A binder for this site on the zinc ribbon domain-containing protein from Anaerotignum faces a mixed surface: it must cover nonpolar side chains on helices, satisfy backbone hydrogen bonds along a strand, and accommodate charges of both signs. All structures and binding outcomes here are predicted rather than measured.

Target sequence: RIRCGVCGNTFRRQKIYMGKPYEAVQWCCKQHLQDMTKCNQKAVREEVIREAFVHLWNRLAGAYEEIFLPLLSVLKAAPEDGEREQEQWKNRIQEIQWQCQMLQKVLSEGSMDAAIFIEKRNALERELETARRNLRKLQDKGVFEEEIAQTEYLMAVFRLRPKVMETFQEETFTLIVEQVTVYENHLEFRLKNGLILAEVYGKER

Starting binder, an 80-residue miniprotein: MEFLKRLLKEAKRVYEETTPDDEEVELVFEHYLNGDPSIEPMVYKMEVRRLPLPILIRAIEKVIKELEEEERRSRRGGHR

The two are predicted to dock like this:
């Protein structure tokens, strides 16, 4: 899947110069094809994307543990600290609930205008809903569980595949890349675990 | 270890510049593979949820501290 870094729309695959010796494949932003005033993203040749991936693989395949092992250690350590964050939200919820009770008491004692009460109550209810939603998000199973699983998967791919890629291997690309984003002077490869790696294209080494 | 130190620096910067109202934030950083500055650094981007970002920061600090303690023990033991 290829996306435009300018407008966020998807790219469309095109064959150009059909029937000529220099026939090629390029990718164009769908928004640019419809209305170039909304997106001025230039087309990119398919071989540019393929060469960038080969370069990325060859840089990373011999050193992937330097990145993924520390990342994995961090993601696995995180659940212990999640309890502190959850307790902070639980305390906030209790504080808001107490404020709601006090607000109701002040109204029932005749000490507050009803219009002011409604405004303050609605504000507290919005805060309570937000706090409960945030606590639920933190209590969700494994805050980084998906990232852990995908990082372990990526390490397995890097371990089992050849360290040197001489030509573009579509199978390997499909195994590790979730999305490509095209910018004016570089590409971004989103890996299956969410890590994004940038490659400068059009640069000769 | 350098990867984590660069990640930590960026995570702290983003934490201070954003609030929990931001749903997702981007961490952008770079480091040199194998510690070799003669080649282009690897440039990374991570999109993370802002809400658990403090959890990530504390975990990074914990892992870095553990690695530094292991290095100190190895260095003292290795002088013998």
């Amino acid at each position: 899947r290829i996306r435009c870094g300018v407008c966020g729309n998807t790219f469309r695959r095109q064959k150009i110069y059909m029937g000529k010796p220099y026939e090629a494949v390029q990718w164009c932003c769908k928004q640019h094809l419809q209305d170039m005033t909304k997106c001025n993203q230039k087309a990119v040749r398919e071989e540019v994307i393929r060469e960038a991936f080969v370069h990325l693989w060859n840089r990373l395949a011999g050193a992937y543990e330097e990145i993924f092992l520390p990342l994995l250690s961090v993601l696995k350590a995180a659940p212990e600290d999640g309890e502190r964050e959850q307790e902070q939200w639980k305390n906030r919820i209790q504080e808001i609930q107490w404020q709601c009770q006090m607000l109701q008491k002040v109204l029932s004692e005749g000490s507050m205008d009803a219009a002011i009460f409604i405004e303050k109550r609605n504000a507290l209810e919005r805060e309570l809903e937000t706090a409960r939603r945030n606590l639920r998000k933190l209590q969700d199973k494994g805050v980084f569980e998906e990232e852990i699983a995908q990082t372990e998967y990526l390490m397995a791919v890097f371990r089992l595949r050849p360290k040197v890629m001489e030509t573009f291997q579509e199978e390997t690309f499909t195994l590790i890349v979730e999305q490509v984003t095209v910018y004016e002077n570089h590409l971004e490869f989103r890996l299956k675990n969410g890590l994004i790696l940038a490659e400068v294209y059009g640069k000769e080494r | 270890m350098e990867f984590l130190k660069r990640l930590l620096k960026e995570a702290k910067r983003v934490y201070e510049e954003t609030t929990p109202d931001d749903e997702e934030v981007e961490l952008v950083f770079e480091h040199y593979l194998n510690g070799d500055p003669s080649i282009e650094p690897m440039v990374y981007k991570m999109e993370v949820r802002r809400l658990p970002l403090p959890i990530l920061i504390r975990a990074i600090e914990k892992v870095i501290k553990e690695l530094e303690e292991e290095e100190r023990r190895s260095r003292r033991g290795g002088h013998r």

Each mutant is compared with the parent sequence, the best design so far. Edited residues belong to the binder, and their contact partners to the target.

## Mutant 1

In p.Tyr44Phe/p.Pro52His, the original strand 2 tyrosine lies against target Ile67, Leu195 and Leu197, and the helix 2 proline against Val143. Introducing the pair is predicted to raise binding, and both edits carry forward. Phe44 keeps the same partners, while His52 also reaches target Phe144. Shedding a hydroxyl in nonpolar surroundings may help, as may the added packing.

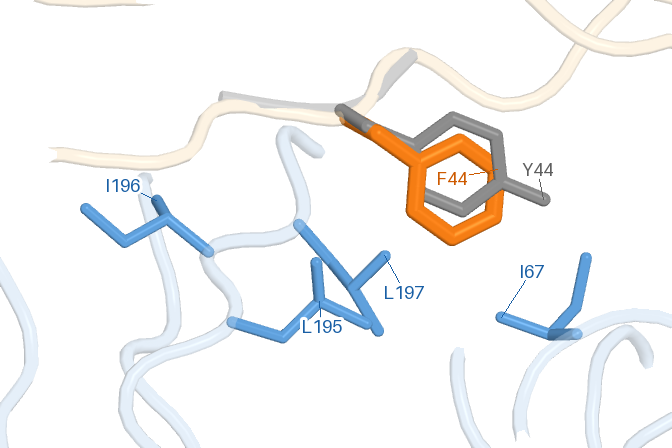
p.Tyr44Phe beside Ile67, Leu195 and Leu197, with the old side chain gray, the new one orange and target residues blue. In every panel, a dashed line is a polar contact in that particular model; the text follows the consensus of the predictions, so the two can differ.

## Mutant 2

In p.Arg49Tyr/p.Leu56Tyr/p.Arg58Lys/p.Lys62Glu, Arg49 starts near target Lys137 and Leu56 against Phe144, while Arg58 and Lys62 form salt bridges with Glu85 and Glu80. Predicted binding goes down sharply. No reliable complex emerges; crowding by Tyr56 or charge reversal opposite Glu80 could be responsible.

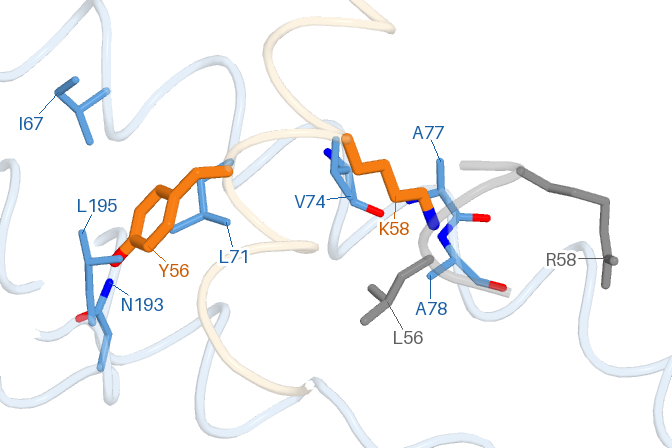
p.Leu56Tyr/p.Arg58Lys overlaid on the parent pose, near target Val74, Ala77 and Ala78.

## Mutant 3

The edits p.Tyr32Met/p.Leu33Ala/p.Ile55Val/p.Ala59Gly replace a tyrosine grazing target Glu66, a leucine on Arg59, Ala63 and Ile67, and helix 2 residues covering Ala77, Ala78, Gly82 and Glu85. For this set, predicted binding is lower. Ala33 and Gly59 hardly reach the target and Val55 retains only Ala78, suggesting that lost packing is the cost.

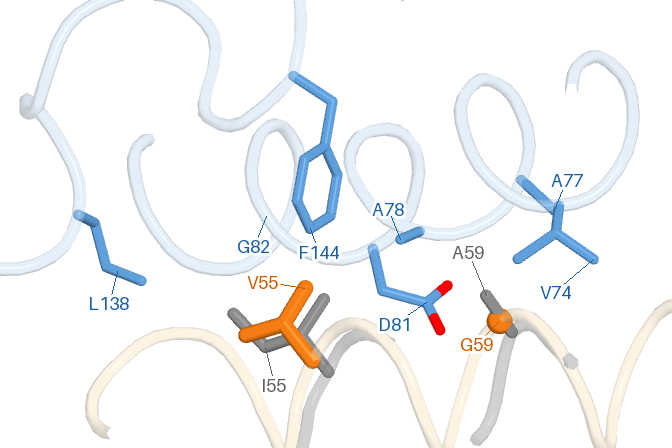
p.Ile55Val/p.Ala59Gly near target Ala77, Ala78 and Gly82.

## Mutant 4

In p.Leu33Pro/p.Asn34Gly/p.Val43Ile/p.Arg49Met, loop residues Leu33 and Asn34 originally contact target Ile67 and Glu66, Val43 pairs with Ala198, and Arg49 neighbors Lys137. With these in place, the modelled target is engaged far worse than by the parent sequence. The binder finds no dependable position, possibly because proline and glycine reshape the loop.

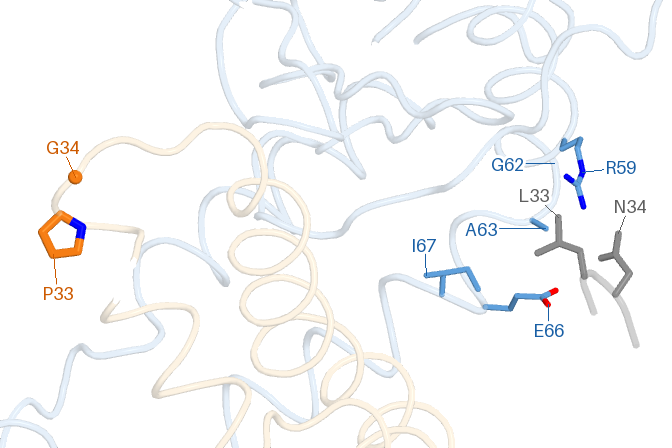
p.Leu33Pro/p.Asn34Gly overlaid on the parent pose, near target Ala63, Glu66 and Ile67.

## Mutant 5

The edits p.Phe3Tyr/p.Arg58Ser replace a helix 1 ring on target Ile67 and an arginine bridging to Glu85 near Arg84. Introducing them is expected to leave binding essentially intact, and neither is kept. Tyr3 hydrogen-bonds to the backbone of Ile67 and Leu71, while Ser58 makes no lasting contact. The salt bridge may be dispensable, or its loss offset.

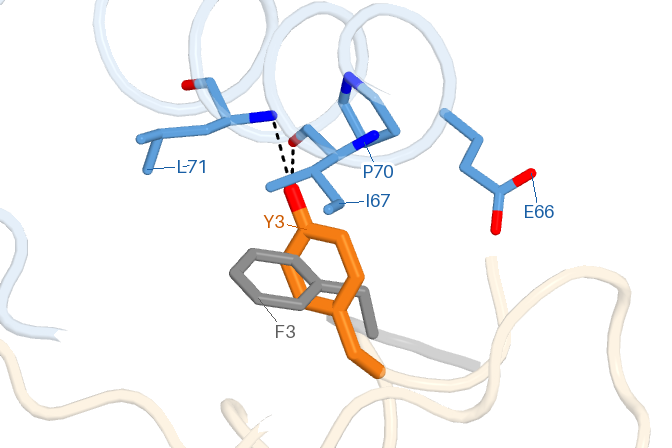
p.Phe3Tyr beside target Ile67, Pro70 and Leu71.

## Mutant 6

In p.Glu40Pro/p.Met42Leu/p.Arg49Leu/p.His52Tyr, Glu40 initially makes a backbone hydrogen bond with target Arg59, Met42 touches Arg59, Leu60 and Leu197, Arg49 neighbors Lys137, and His52 meets Val143 and Phe144. Computed binding goes down steeply. Without a credible complex, the contacts cannot single out a cause.

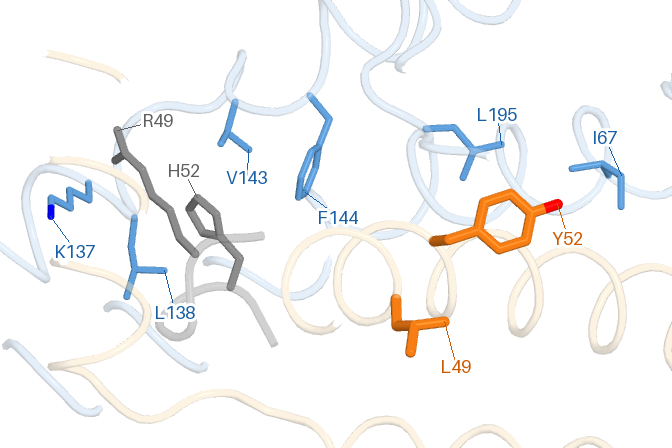
p.Arg49Leu/p.His52Tyr overlaid on the parent pose, near target Lys137, Val143 and Phe144.

## Mutant 7

The set p.Leu4Pro/p.Leu33Tyr/p.Pro41Ala/p.Leu51Met alters Leu4 on target Pro70 and Val74, Leu33 and Pro41 at Arg59, and Leu51 on Asn134, Lys137 and Leu138. For this mutant, predicted binding is lower. Tyr33 shifts to Glu66, Met51 disengages, and both backbone hydrogen bonds with Arg59 disappear. Those losses, or proline disturbing helix 1, may explain the decline.

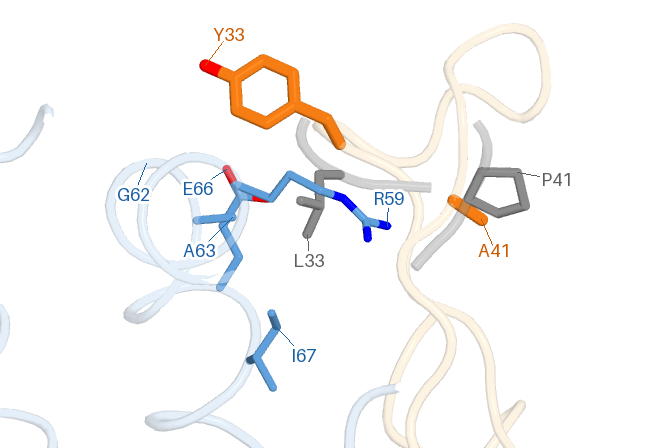
p.Leu33Tyr/p.Pro41Ala near target Arg59, Ala63 and Glu66.

## Mutant 8

In p.Leu4Ala/p.Val43Ile/p.Arg49Asp/p.Ile55Arg, the outgoing residues meet target Pro70 and Val74, Ala198, the like-charged Lys137, and Ala78, Gly82 and Glu85, respectively. With these edits, the target is predicted to be engaged better than by the parent sequence, and all four carry forward.

Asp49 forms a salt bridge with Lys137, and Arg55 hydrogen-bonds to the backbone of Asp81 and Leu138. Ile43 preserves strand pairing, while Ala4 only brushes Pro70. Turning repulsion into attraction plausibly helps, although no edit is isolated.

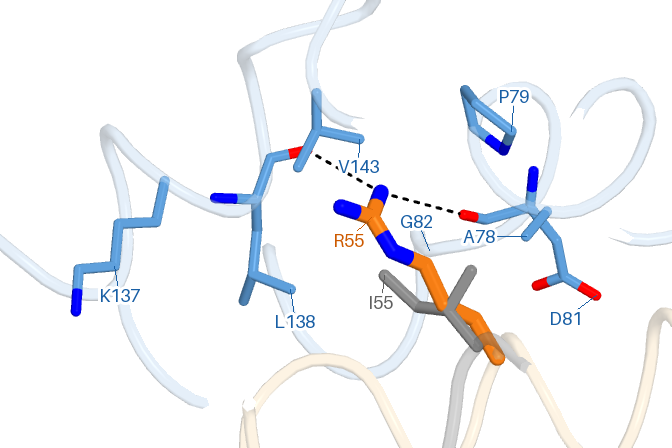
p.Ile55Arg among target Ala78, Asp81 and Leu138.

## Mutant 9

The edits p.Met42Leu/p.Met46Glu/p.Leu56Ala/p.Ala59Leu affect Met42 on target Arg59 and Leu60, Met46 on Leu71 and Leu195, Leu56 on Ala78 and Phe144, and Ala59 on Val74, Ala77 and Ala78. Introducing them is predicted to lower binding greatly. The complex is poorly defined; placing a charge against leucines and shrinking Leu56 are plausible causes.

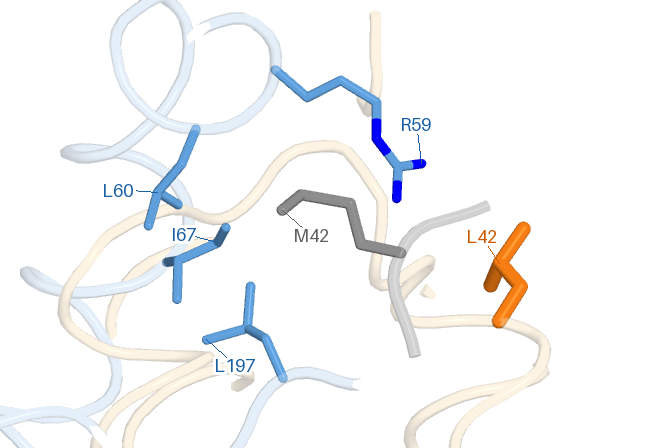
p.Met42Leu overlaid on the parent pose, near target Arg59, Leu60 and Leu197.

## Mutant 10

In p.Phe44Tyr/p.His52Ser, the phenylalanine starts on target Ile67, Leu195 and Leu197, and the histidine on Lys137, Val143 and Phe144. Modelled binding goes down. Tyr44 keeps all three partners, whereas Ser52 only skims Phe144. Lost packing at position 52 is the likelier explanation, though the hydroxyl may contribute.

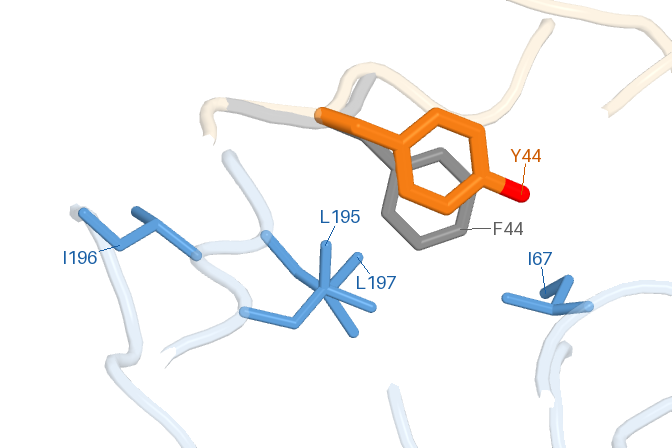
p.Phe44Tyr beside target Ile67, Leu195 and Leu197.

## Mutant 11

The set p.Pro41Thr/p.Met42Pro/p.Ile43Gln/p.Ala59Leu replaces two residues at target Arg59, one paired with Ala198, and an alanine facing Val74, Ala77 and Ala78. For these edits, expected binding is lower. Leu59 adds Asp81, but Thr41 loses contact, Pro42 leaves Leu60, and Gln43 keeps only backbone pairing. A loosened entry into strand 2 may be responsible.

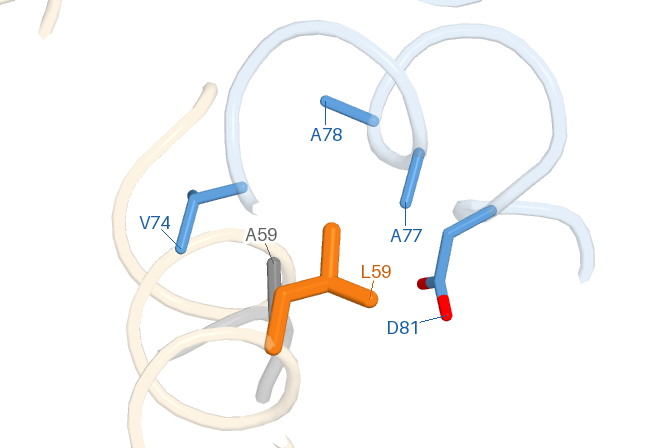
p.Ala59Leu facing target Val74, Ala77, Ala78 and Asp81.

## Mutant 12

In p.Glu40Asp/p.Met46Tyr/p.Leu51Val/p.Arg55Lys, the original partners include target Arg59, Leu71 and Leu195, Trp89 and Leu138, and the Asp81 backbone, respectively. With these in place, the modelled target is engaged about as well as by the parent sequence, which stays. Asp40 keeps its backbone bond, Tyr46 retains Leu195, and Val51 holds Asn134, Lys137 and Leu138. Lys55 loses the hydrogen bonds, perhaps offset by new contacts from binder Pro20.

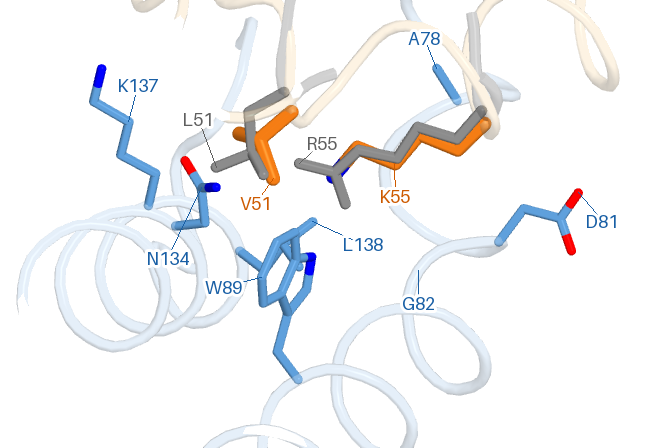
p.Leu51Val/p.Arg55Lys near target Asp81, Trp89, Lys137 and Leu138.

## Mutant 13

The edits p.Leu33Met/p.Phe44Tyr/p.Leu56Asp/p.Val63Ile change residues resting on target Ala63, the Leu195 patch, Ala78 and Phe144, and Ser73 and Val74, respectively. Introducing them is predicted to lower binding severely. No trustworthy arrangement results. Asp56, a charge facing nonpolar partners, is the main suspect, since Tyr44 is accommodated in earlier complexes.

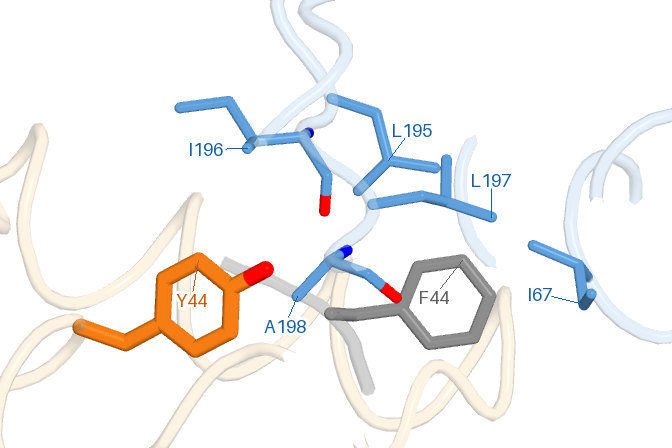
p.Phe44Tyr overlaid on the parent pose, near target Ile67, Leu195 and Leu197.

## Mutant 14

In p.Leu33Glu/p.Glu47Asp, the leucine initially touches target Ala63 and the glutamate pairs with Arg190. Predicted binding stays roughly put, and the parent sequence is retained. Both contacts survive, suggesting that this loop position tolerates charge and that either acid reaches Arg190.

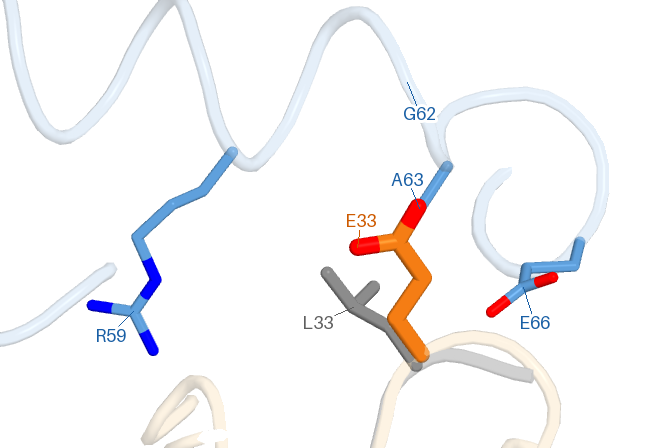
p.Leu33Glu near target Arg59, Ala63 and Glu66.

## Mutant 15

The pair p.Met1Ile/p.Leu51Gln replaces a terminal methionine with no persistent contact and a leucine set against target Trp89, Asn134, Lys137 and Leu138. For this pair, computed binding is much lower. Gln51 retains only Lys137, and binder Asp49 loses its salt bridge. Because Ile1 also stays off the target, the polar amide at 51 is the probable cause.

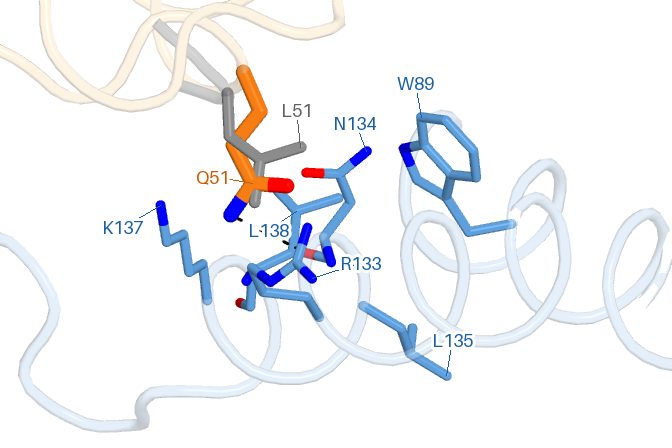
p.Leu51Gln among target Trp89, Asn134, Lys137 and Leu138.

## Mutant 16

In p.His31Asn/p.Phe44Asn/p.Lys45Arg/p.Leu56Tyr, His31 originally hydrogen-bonds to target Glu66, Phe44 covers Ile67, Leu195 and Leu197, Lys45 pairs with Glu188 and Ile196, and Leu56 touches Ala78 and Phe144. With these edits, predicted engagement is far worse than for the parent sequence. No convincing complex forms, perhaps because Asn44 leaves the nonpolar patch uncovered or Tyr56 fits poorly.

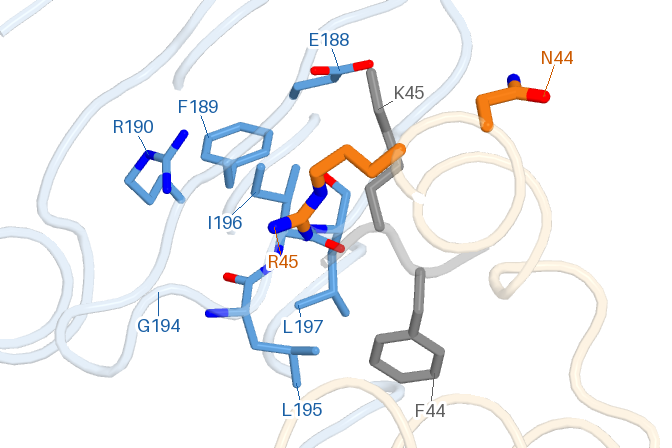
p.Phe44Asn/p.Lys45Arg overlaid on the parent pose, near target Glu188, Leu195 and Ile196.

## Overall best design

Mutant 8 is best overall, with a confidently modelled interface and better predicted binding than the start. It carries p.Leu4Ala/p.Val43Ile/p.Tyr44Phe/p.Arg49Asp/p.Pro52His/p.Ile55Arg.

Final sequence: MEFAKRLLKEAKRVYEETTPDDEEVELVFEHYLNGDPSIEPMIFKMEVDRLHLPRLIRAIEKVIKELEEEERRSRRGGHR

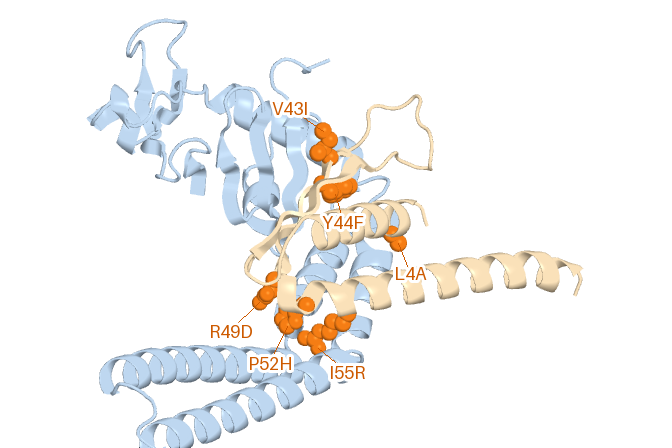
The final complex, with the target pale blue, the binder pale orange and side chains differing from the start as orange spheres.

The predictions favor a binder strand whose positions 43 and 45 pair with the backbone of target Ala198 and Ile196, with an aromatic ring at 44 over Ile67, Leu195 and Leu197 and uncharged bulk at 42 and 46. Complementary charges surround it: lysine at 45 for target Glu188, and acids at 47 and 49 for Arg190 and Lys137.

On binder helix 2, they favor leucine or valine at 51 against target Leu138, histidine at 52 and leucine at 56 against Phe144, arginine or lysine at 55 near Asp81, and alanine at 59. Binder positions 33 and 58 appear more permissive.

Designs with polar replacements at binder positions 44 or 51, an acid at 46, any tested replacement of Met42 or Leu56, or new prolines at the interface all lose predicted binding. These are best avoided, although each is tested only alongside other edits.